# Substitutions in a minibinder against an actinomycete acyltransferase

The target was an acyltransferase from Actinomycetes.

Target sequence: MVHRAYTAIRDAGAITPASPAGHEFGRLGEGAKIAFPPGAIFGEQWTEIGDHTLIGERVSISCGMWPGAELGPGSILRIGGGCSIGRGTHIVAHQSIDIGNDVFTGPYVYITDQNHVYDDPDVPIGRQWPRNNPVSIGAGSWLGTGAIILPGTRLGRQCVVAAGAVVRGEFPDHSVVAGVPARRVRGYDPEQGWHTPVITLTVERGAS

Starting binder sequence: SDDFDNDPELDAAVEEALENDFEPGISARMLKMMIKIGKRLMKDDPDMTPEEAAYLLLGDGDKEMLAKLLEKLS

This is the structural model for those sequences.
Amino acid sequence: MVHRAYTAIRDAGAITPASPAGHEFGRLGEGAKIAFPPGAIFGEQWTEIGDHTLIGERVSISCGMWPGAELGPGSILRIGGGCSIGRGTHIVAHQSIDIGNDVFTGPYVYITDQNHVYDDPDVPIGRQWPRNNPVSIGAGSWLGTGAIILPGTRLGRQCVVAAGAVVRGEFPDHSVVAGVPARRVRGYDPEQGWHTPVITLTVERGAS
Amino acid sequence: SDDFDNDPELDAAVEEALENDFEPGISARMLKMMIKIGKRLMKDDPDMTPEEAAYLLLGDGDKEMLAKLLEKLS
Repeated sequence: MVHRAYTAIRDAGAITPASPAGHEFGRLGEGAKIAFPPGAIFGEQWTEIGDHTLIGERVSISCGMWPGAELGPGSILRIGGGCSIGRGTHIVAHQSIDIGNDVFTGPYVYITDQNHVYDDPDVPIGRQWPRNNPVSIGAGSWLGTGAIILPGTRLGRQCVVAAGAVVRGEFPDHSVVAGVPARRVRGYDPEQGWHTPVITLTVERGAS
Repeated sequence: SDDFDNDPELDAAVEEALENDFEPGISARMLKMMIKIGKRLMKDDPDMTPEEAAYLLLGDGDKEMLAKLLEKLS
């Protein structure tokens, strides 16, 4: 009895493409769902979420622009299809966060491109914007519980970010990234397979 | 290409292991993915233990999920 009433409330409170709240998004794809209760959600019109992506409960999405900003074609946060975003995660997009297809996060992940912006009247607007704080997370990547993805992070495809890692910088496809500050502890090369760029044991043949 | 991503027997075993887990979709998909990645990590690094793989993926904040993951990686 109680479980059926709870399930009905939870399902009615979820944000889907058919929901009135779902229509506020720049895109909320077919089969996408934001679990009830949501966290704080702001700036939906600049957020795109792909097909079949599941957003856990209490996930907060903050997307914003300041007056007069000359940004791209109208999305600041792009989340691909087939993603699973763990409960309590915060995504704070100010300029550009691009999350590829099939990205999975554990609970309480923090992803931000937000940095202190310096206005420089001698530099053309177009030349300053692309190099500020963009974050990209390649398709198929795993972000472990409590990981923090800092401004300027560029993760390739199928990376593994260890739980609790604090990540900044660029990491190629198939990296395993761990620590505070995070370092690449494993890698995959299409010609060499899995290998360890730091001191560790050799693993024959890469991912198969 | 990544043979791990195209392993229907592993996918079926993971789905069967999750059938009695009534966590709505996202928890089931997350456990499935942790099992796949953890098995890949241990396959690629023979010295990695199930405990190390589970801790790397999940940490220690969810003891019930950690126990489930450890059981499946062991």

All structures and binding outcomes described here were computed, and none was measured.

1. Gly25→Asn + Arg40→Lys changed the binder's second helix, where Gly25 grazed target Leu54 and Arg40 grazed target Gln158 and Val160. The mutant came out level with the starting sequence in the prediction, so that sequence remained the working design. Asn25 still brushed target Leu54, Lys40 had no lasting partner, and the binder shifted, with its Ile26 leaving target Ser84 and Ile85. Neither original residue seemed to contribute much.

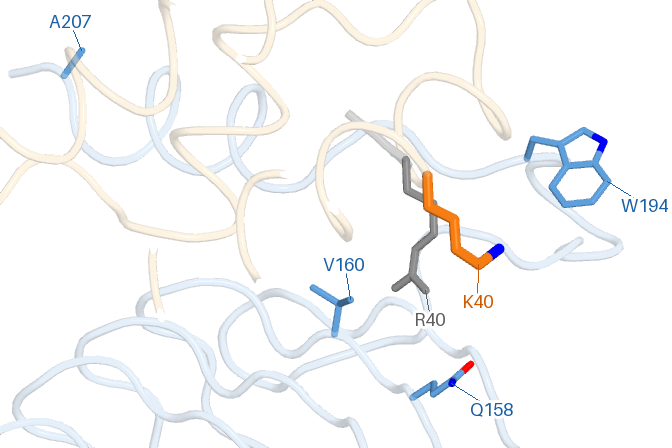
Arg40→Lys near target Gln158, Val160 and Trp194, with the old side chain in gray, the new one in orange and target residues in blue. These views use one predicted model apiece and draw its polar contacts as dashes; the text counts only contacts that most of the models share.

2. Leu66→Lys replaced a fourth-helix residue that had no regular contact with the target. This mutant came out ahead in the prediction and became the working design. Lys66 also stayed off the target, while binder Ile26 and Met30 lost contact with target Ile85 and Gly106, respectively. The contacts did not explain the gain, though lysine may suit a solvent-facing site better than leucine.

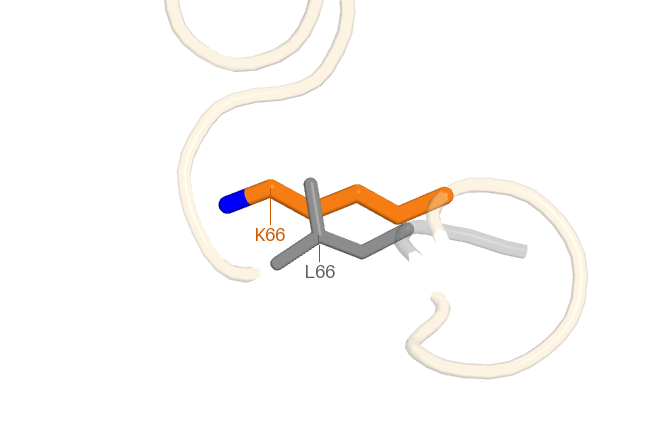
Leu66→Lys, with no target residue near enough to be drawn.

3. Leu56→Met altered a third-helix residue that rested against target Ala162 and Val176 and shared a backbone-to-backbone hydrogen bond with target Ala163. The prediction was essentially unchanged, and Leu56 stayed. Methionine reproduced these contacts, suggesting that the site could accept another nonpolar side chain of similar size.

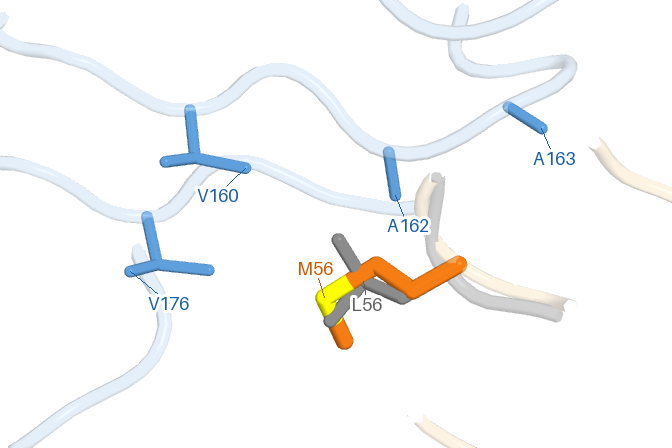
Leu56→Met beside target Val160, Ala162, Ala163 and Val176.

4. Leu58→Phe + Lys66→Leu enlarged a residue that lightly touched target Thr145 and Ala163, and restored leucine at position 66, away from the interface. In the prediction, the pair fell behind the working design and was dropped. The binder could not be placed reliably, so its new contacts were unknown. Undoing the earlier gain could account for the loss, with or without crowding by the phenyl ring.

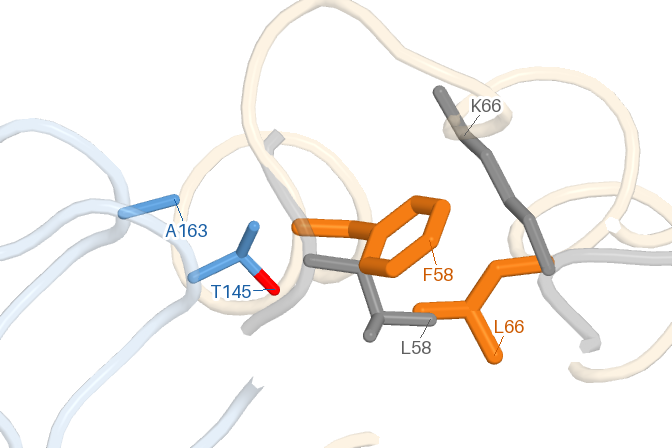
Leu58→Phe + Lys66→Leu, shown with target Thr145 and Ala163.

5. In Met33→Tyr + Asp45→Ala, the methionine had lain against target Phe104 and Trp142, and the aspartate, in a loop, had formed a salt bridge with target Arg186. The mutant came out behind in the prediction and was not kept. No dependable binding arrangement emerged. A rigid tyrosine may have fitted the aromatic surface less readily than flexible methionine, but its effect could not be separated from that of Ala45.

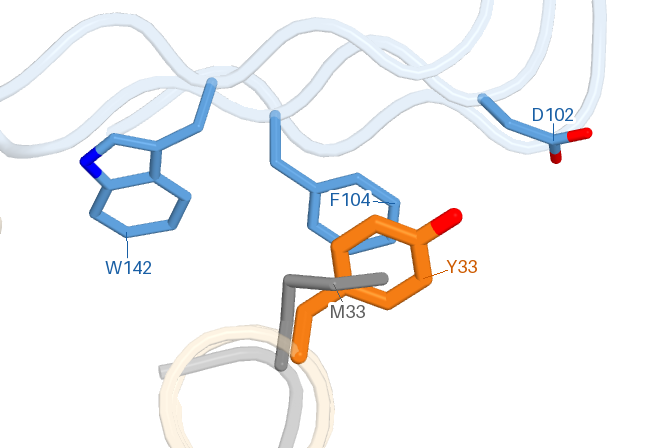
Met33→Tyr with target Asp102, Phe104 and Trp142.

6. Arg29→Leu + Leu57→Thr involved both the second and third helices. Arg29 had hydrogen-bonded to the target backbone at His52, Gly82 and Cys83 and leaned on target Leu54; Leu57 had met target Trp142 through packing and a backbone hydrogen bond. The prediction put this mutant far behind, and it was discarded. Its position on the target was uncertain. Leucine cannot supply arginine's side-chain hydrogen bonds, and threonine offers less nonpolar surface than leucine, so either substitution could have been costly.

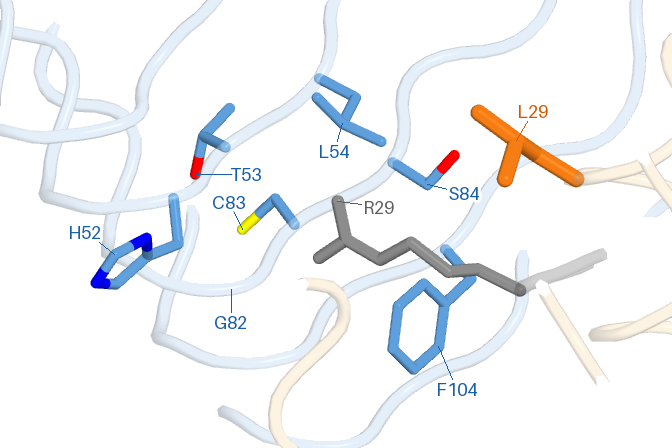
Arg29→Leu among target His52, Leu54, Gly82, Cys83 and Ser84.

7. Leu56→Glu + Leu58→Phe replaced the leucine seated on target Ala162 and Val176 and the one skimming target Thr145 and Ala163. The result lay far behind in the prediction, leaving the working design as it was. There was no trustworthy model of the complex. Burying a carboxylate against nonpolar residues is generally unfavorable, and this may have compounded any difficulty in fitting Phe58.

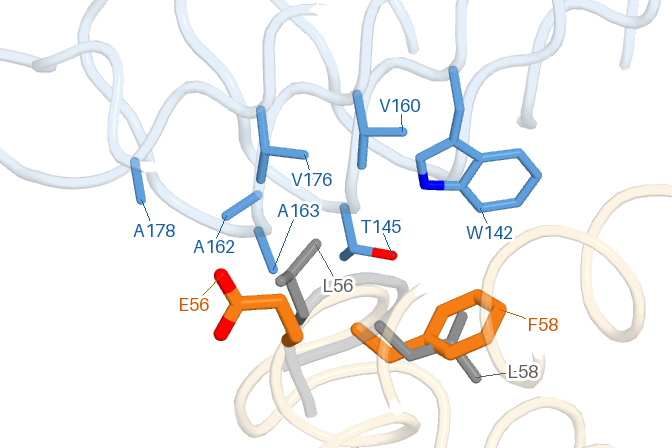
Leu56→Glu + Leu58→Phe with target Thr145, Ala162, Ala163 and Val176.

8. Arg29→Val + Leu58→Val exchanged the arginine bonded to the target backbone and the leucine bordering target Thr145 and Ala163. This pair trailed the working design in the prediction and was set aside. How it would sit on the target remained unresolved. Loss of arginine's reach and hydrogen bonds was a plausible cause, as was the poor helix-forming tendency of valine at either site.

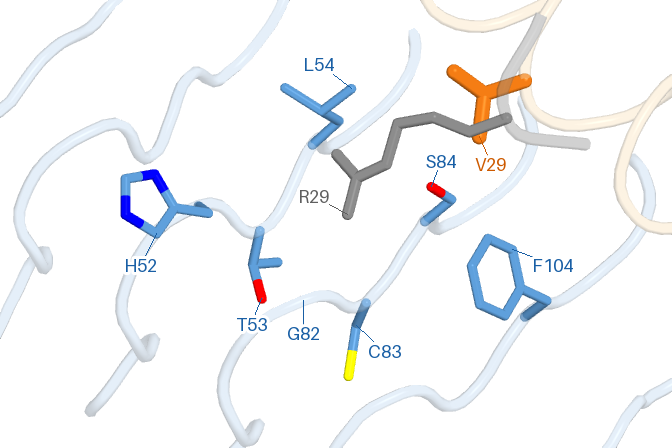
Arg29→Val near target His52, Leu54, Gly82 and Cys83.

9. Leu56→Ile + Leu58→Met varied the same third-helix leucines, the first against target Ala162 and Val176 and the second just reaching target Thr145 and Ala163. The mutant came out ahead in the prediction, and both substitutions were carried forward. Ile56 lost target Val176 but kept its packing with Ala162 and backbone bond with Ala163, while Met58 gained a backbone hydrogen bond to target Thr145. Together they may have seated this stretch of the binder better, although neither was tested alone.

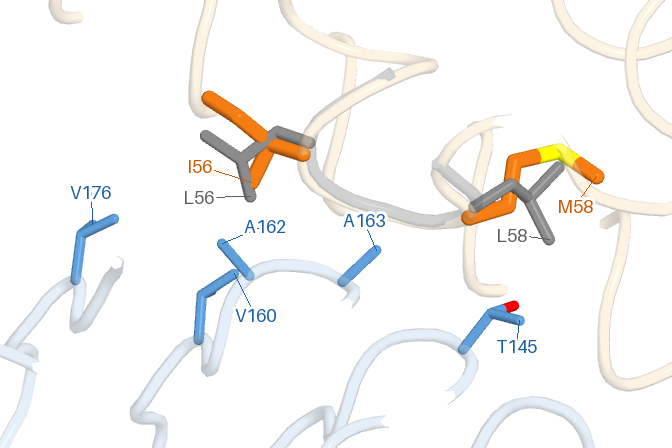
Leu56→Ile + Leu58→Met beside target Thr145, Ala162, Ala163 and Val176.

10. Ile37→Arg + Leu41→Ala changed second-helix residues that, respectively, pressed against target Trp142 and brushed target Val176. It finished far behind in the prediction and was rejected. The modelled placement was too uncertain to give contacts. Introducing a charge beside a largely nonpolar patch while shortening a neighboring leucine probably disrupted packing, either at the interface or within the binder.

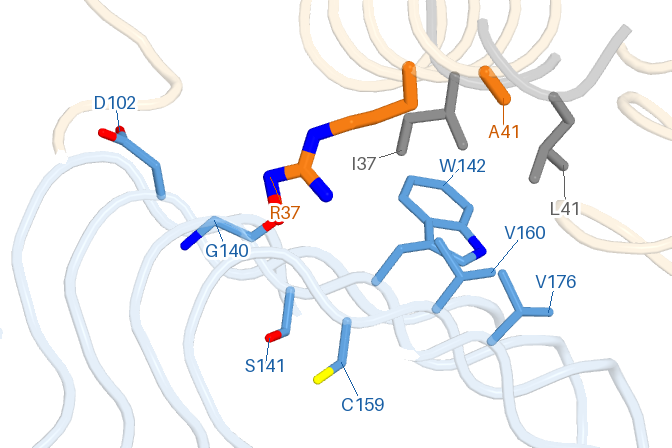
Ile37→Arg + Leu41→Ala with target Trp142, Val160 and Val176.

11. Met48→Leu replaced a loop residue lying against target Arg186. The prediction showed no real difference, and the working design retained Met48. Leu48 had no persistent target contact, and the salt bridge from binder Asp45 to target Arg186 also disappeared. Losing both interactions without penalty suggested that this arginine contributed little to predicted binding.

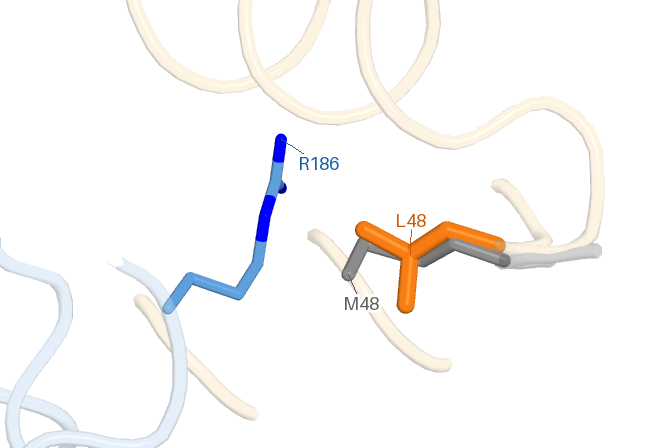
Met48→Leu next to target Arg186.

12. Met34→Arg + Ile37→Phe altered residues that both rested on target Trp142. The mutant came out behind in the prediction and was not adopted. Both new side chains still met that tryptophan, and Phe37 also reached target Val160, but the binder moved. The extra bulk or charge may have forced a poorer overall fit despite the added contact.

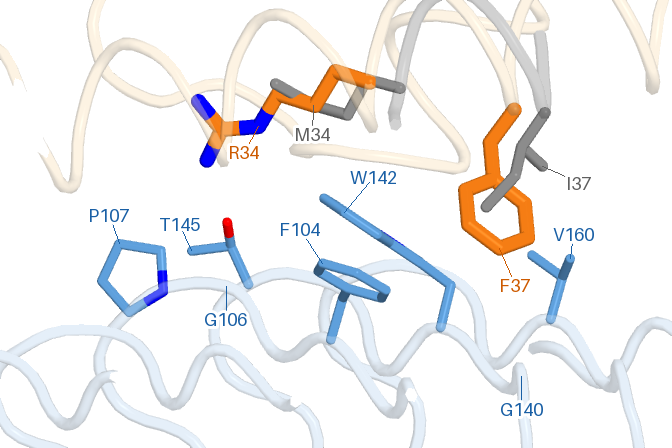
Met34→Arg + Ile37→Phe with target Phe104, Trp142, Thr145 and Val160.

13. Met33→Lys + Asp45→Asn replaced the methionine on target Phe104 and Trp142 and the aspartate paired with target Arg186. The prediction placed it ahead, making it the new working design. With the binder repositioned, Lys33 kept both aromatic contacts, whereas Asn45 only grazed the arginine. Lysine's flexible hydrocarbon stem could plausibly pack as methionine had while leaving its charged tip exposed, but the gain could not be assigned to either substitution.

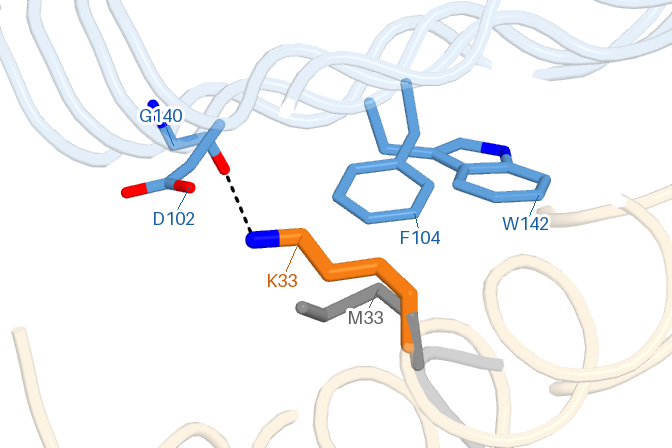
Met33→Lys near target Asp102, Phe104, Gly140 and Trp142.

14. Before Ile26→Trp + Arg29→Thr, Ile26 sat against target Leu54 and Ser84, while Arg29 bonded to the target backbone at His52 and Cys83 and lay along target Leu54 and Phe104. The mutant fell behind in the prediction and was dropped. Trp26 merely skimmed target Gly56 and Ile85 through Arg87, and Thr29 retained only target Phe104. The binder shifted, bringing its Asn45 onto target Arg186 and its Met30 off target Thr105. Tryptophan may have been too large to settle, and threonine too short to reach the backbone.

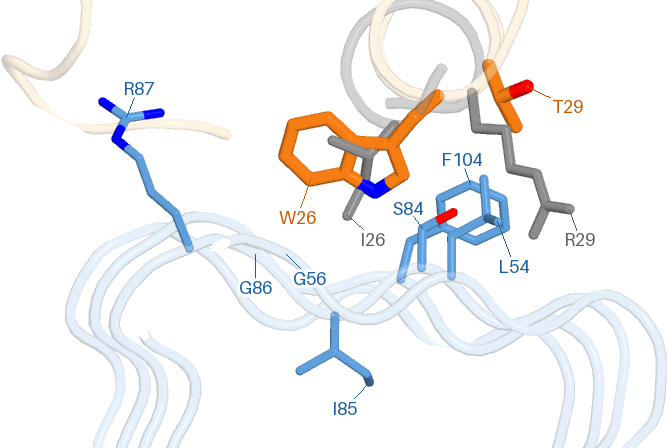
Ile26→Trp + Arg29→Thr with target Leu54, Gly56, Ser84, Arg87 and Phe104.

15. Pro24→Glu + Met48→Leu changed positions that, at this stage, had no consistent target contact. This mutant moved ahead in the prediction, and both substitutions were kept. Neither new residue engaged the target, but the binder resettled: its Asp21 formed a salt bridge with target Arg10, and its Phe22 met target Lys33 and Ala35. Binder Ile26 lost target Ser84, and Arg29 lost target Cys83 and Phe104. Since Met48→Leu had been neutral earlier, replacing proline may have helped by relaxing the start of the second helix, though the surrounding sequence had also changed since that test.

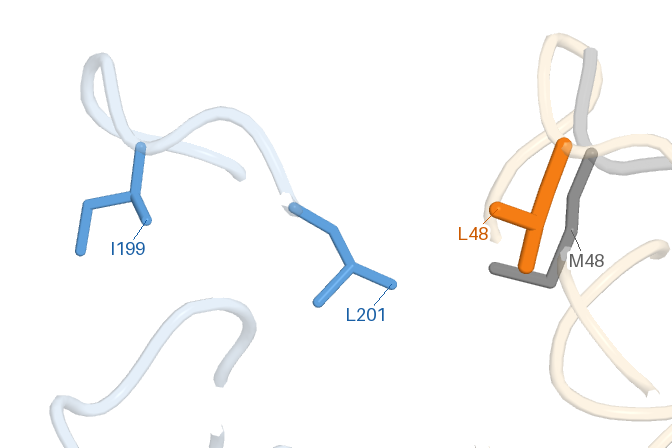
Met48→Leu with target Ile199 and Leu201.

16. Arg40→Lys exchanged a residue that by now had no stable target partner. The mutant and the working design were about even in the prediction, so Arg40 remained. Lysine found no partner either, consistent with a peripheral site where either positive side chain would serve.

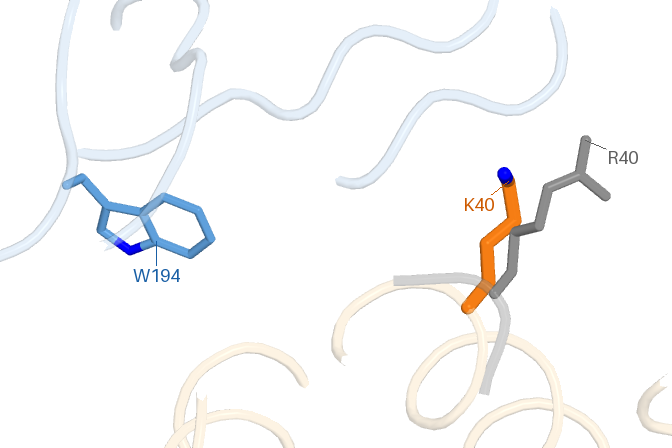
Arg40→Lys shown with target Trp194.

17. In Ile26→Leu + Leu41→Met + Tyr55→Arg, the outgoing residues had rested on target Leu54, grazed target Val176 and leaned on target Val203, respectively. The combination came out ahead in the prediction and became the working design. Leu26 now met target Ser84, Met41 lay against target Val160, and Arg55 just reached target Ala163. Binder Arg29 gained a hydrogen bond to target Ser84, while Asp21 lost its bridge to target Arg10. A closer fit along the second helix was a possible explanation, but no substitution was isolated.

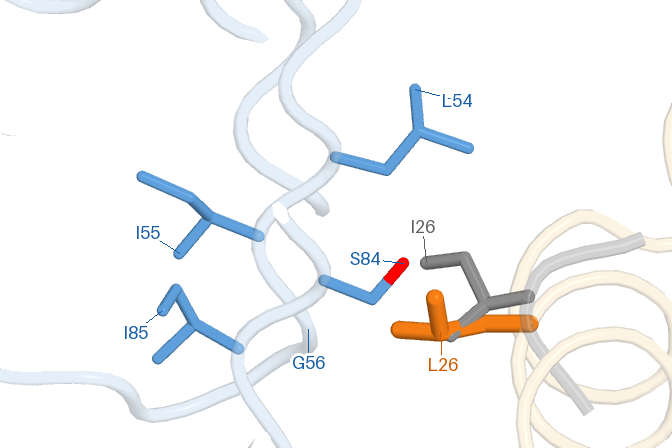
Ile26→Leu among target Leu54, Ile55, Gly56, Ser84 and Ile85.

18. Phe22→Met + Leu57→Asn replaced the ring lying on target Lys33, Ala35 and Leu54 and the leucine packed against, and backbone-bonded to, target Trp142. The prediction left it far behind, and it was not kept. Met22 held the old contacts and added target Ile34 and Ile55; Asn57 preserved the backbone bond but lost the packing. Binder Met58 lost its bond to target Thr145, Ile37 reached target Val160, and Asp21 regained target Arg10 while approaching the like-charged target Asp11. Lost nonpolar cover on the tryptophan probably outweighed the additions, although Met22 may have shared responsibility.

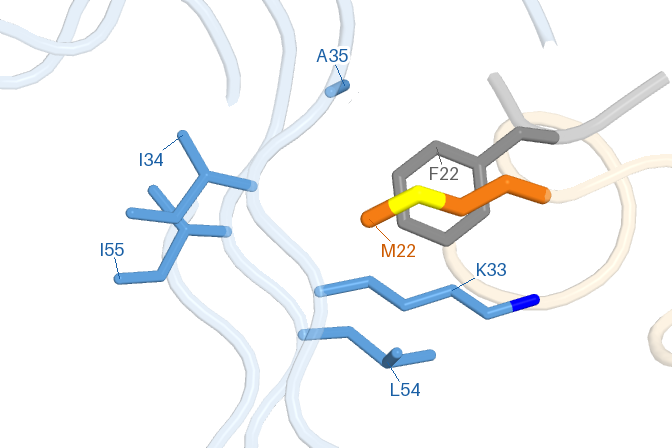
Phe22→Met beside target Lys33, Ile34, Ala35, Leu54 and Ile55.

The best design overall was mutant 17, which came out far ahead of the starting binder in the prediction and had a confidently modelled interface. It carried Pro24→Glu + Ile26→Leu + Met33→Lys + Leu41→Met + Asp45→Asn + Met48→Leu + Tyr55→Arg + Leu56→Ile + Leu58→Met + Leu66→Lys.

Final binder sequence: SDDFDNDPELDAAVEEALENDFEEGLSARMLKKMIKIGKRMMKDNPDLTPEEAARILMGDGDKEMKAKLLEKLS

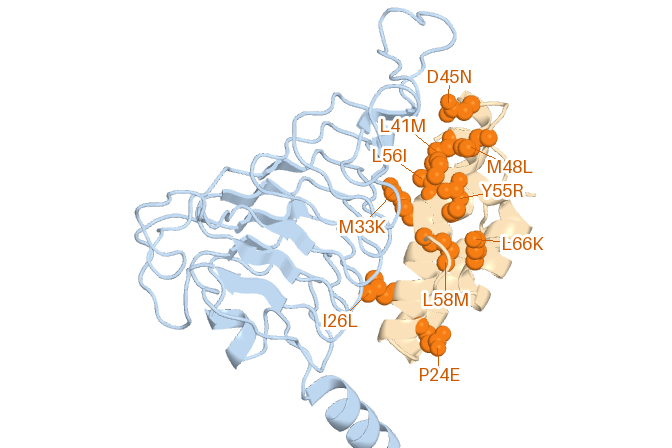
The whole final complex, with the target in pale blue, the binder in pale orange and side chains that differ from the start as orange spheres.

The predictions favored aliphatic packing around target Trp142, supplied by binder Met30, Lys33, Met34, Ile37 and Leu57, with Met30 and Lys33 also covering target Phe104. Binder position 33 suited a long, flexible side chain. In the third helix, binder residues 56, 57 and 58 made backbone hydrogen bonds to target Ala163, Trp142 and Thr145, respectively. Position 56 accepted leucine, methionine or isoleucine against target Ala162, and the best pairing was Ile56 with Met58. Binder Met41 extended the nonpolar contact to target Val160.

At the other end of the interface, the predictions favored arginine at binder position 29, hydrogen-bonded to target Ser84 and the backbone of Gly82, along with a medium-sized aliphatic residue at 26. Binder Leu18 and Phe22 covered target Leu54, with Phe22 also reaching target Lys33 and Ala35. Binder Glu23 bonded to the backbone of target Glu57 despite their like charges, and was never varied. Salt bridges to target Arg10 and Arg186 appeared dispensable.

The predictions disfavored mutants that removed binder Arg29, put small polar residues at 57, or introduced glutamate at 56, valine at 58, arginine at 34 or 37, or aromatic rings at 26, 33, 37 or 58. Each of those substitutions was tested alongside another, so the case against any one of them remained an inference.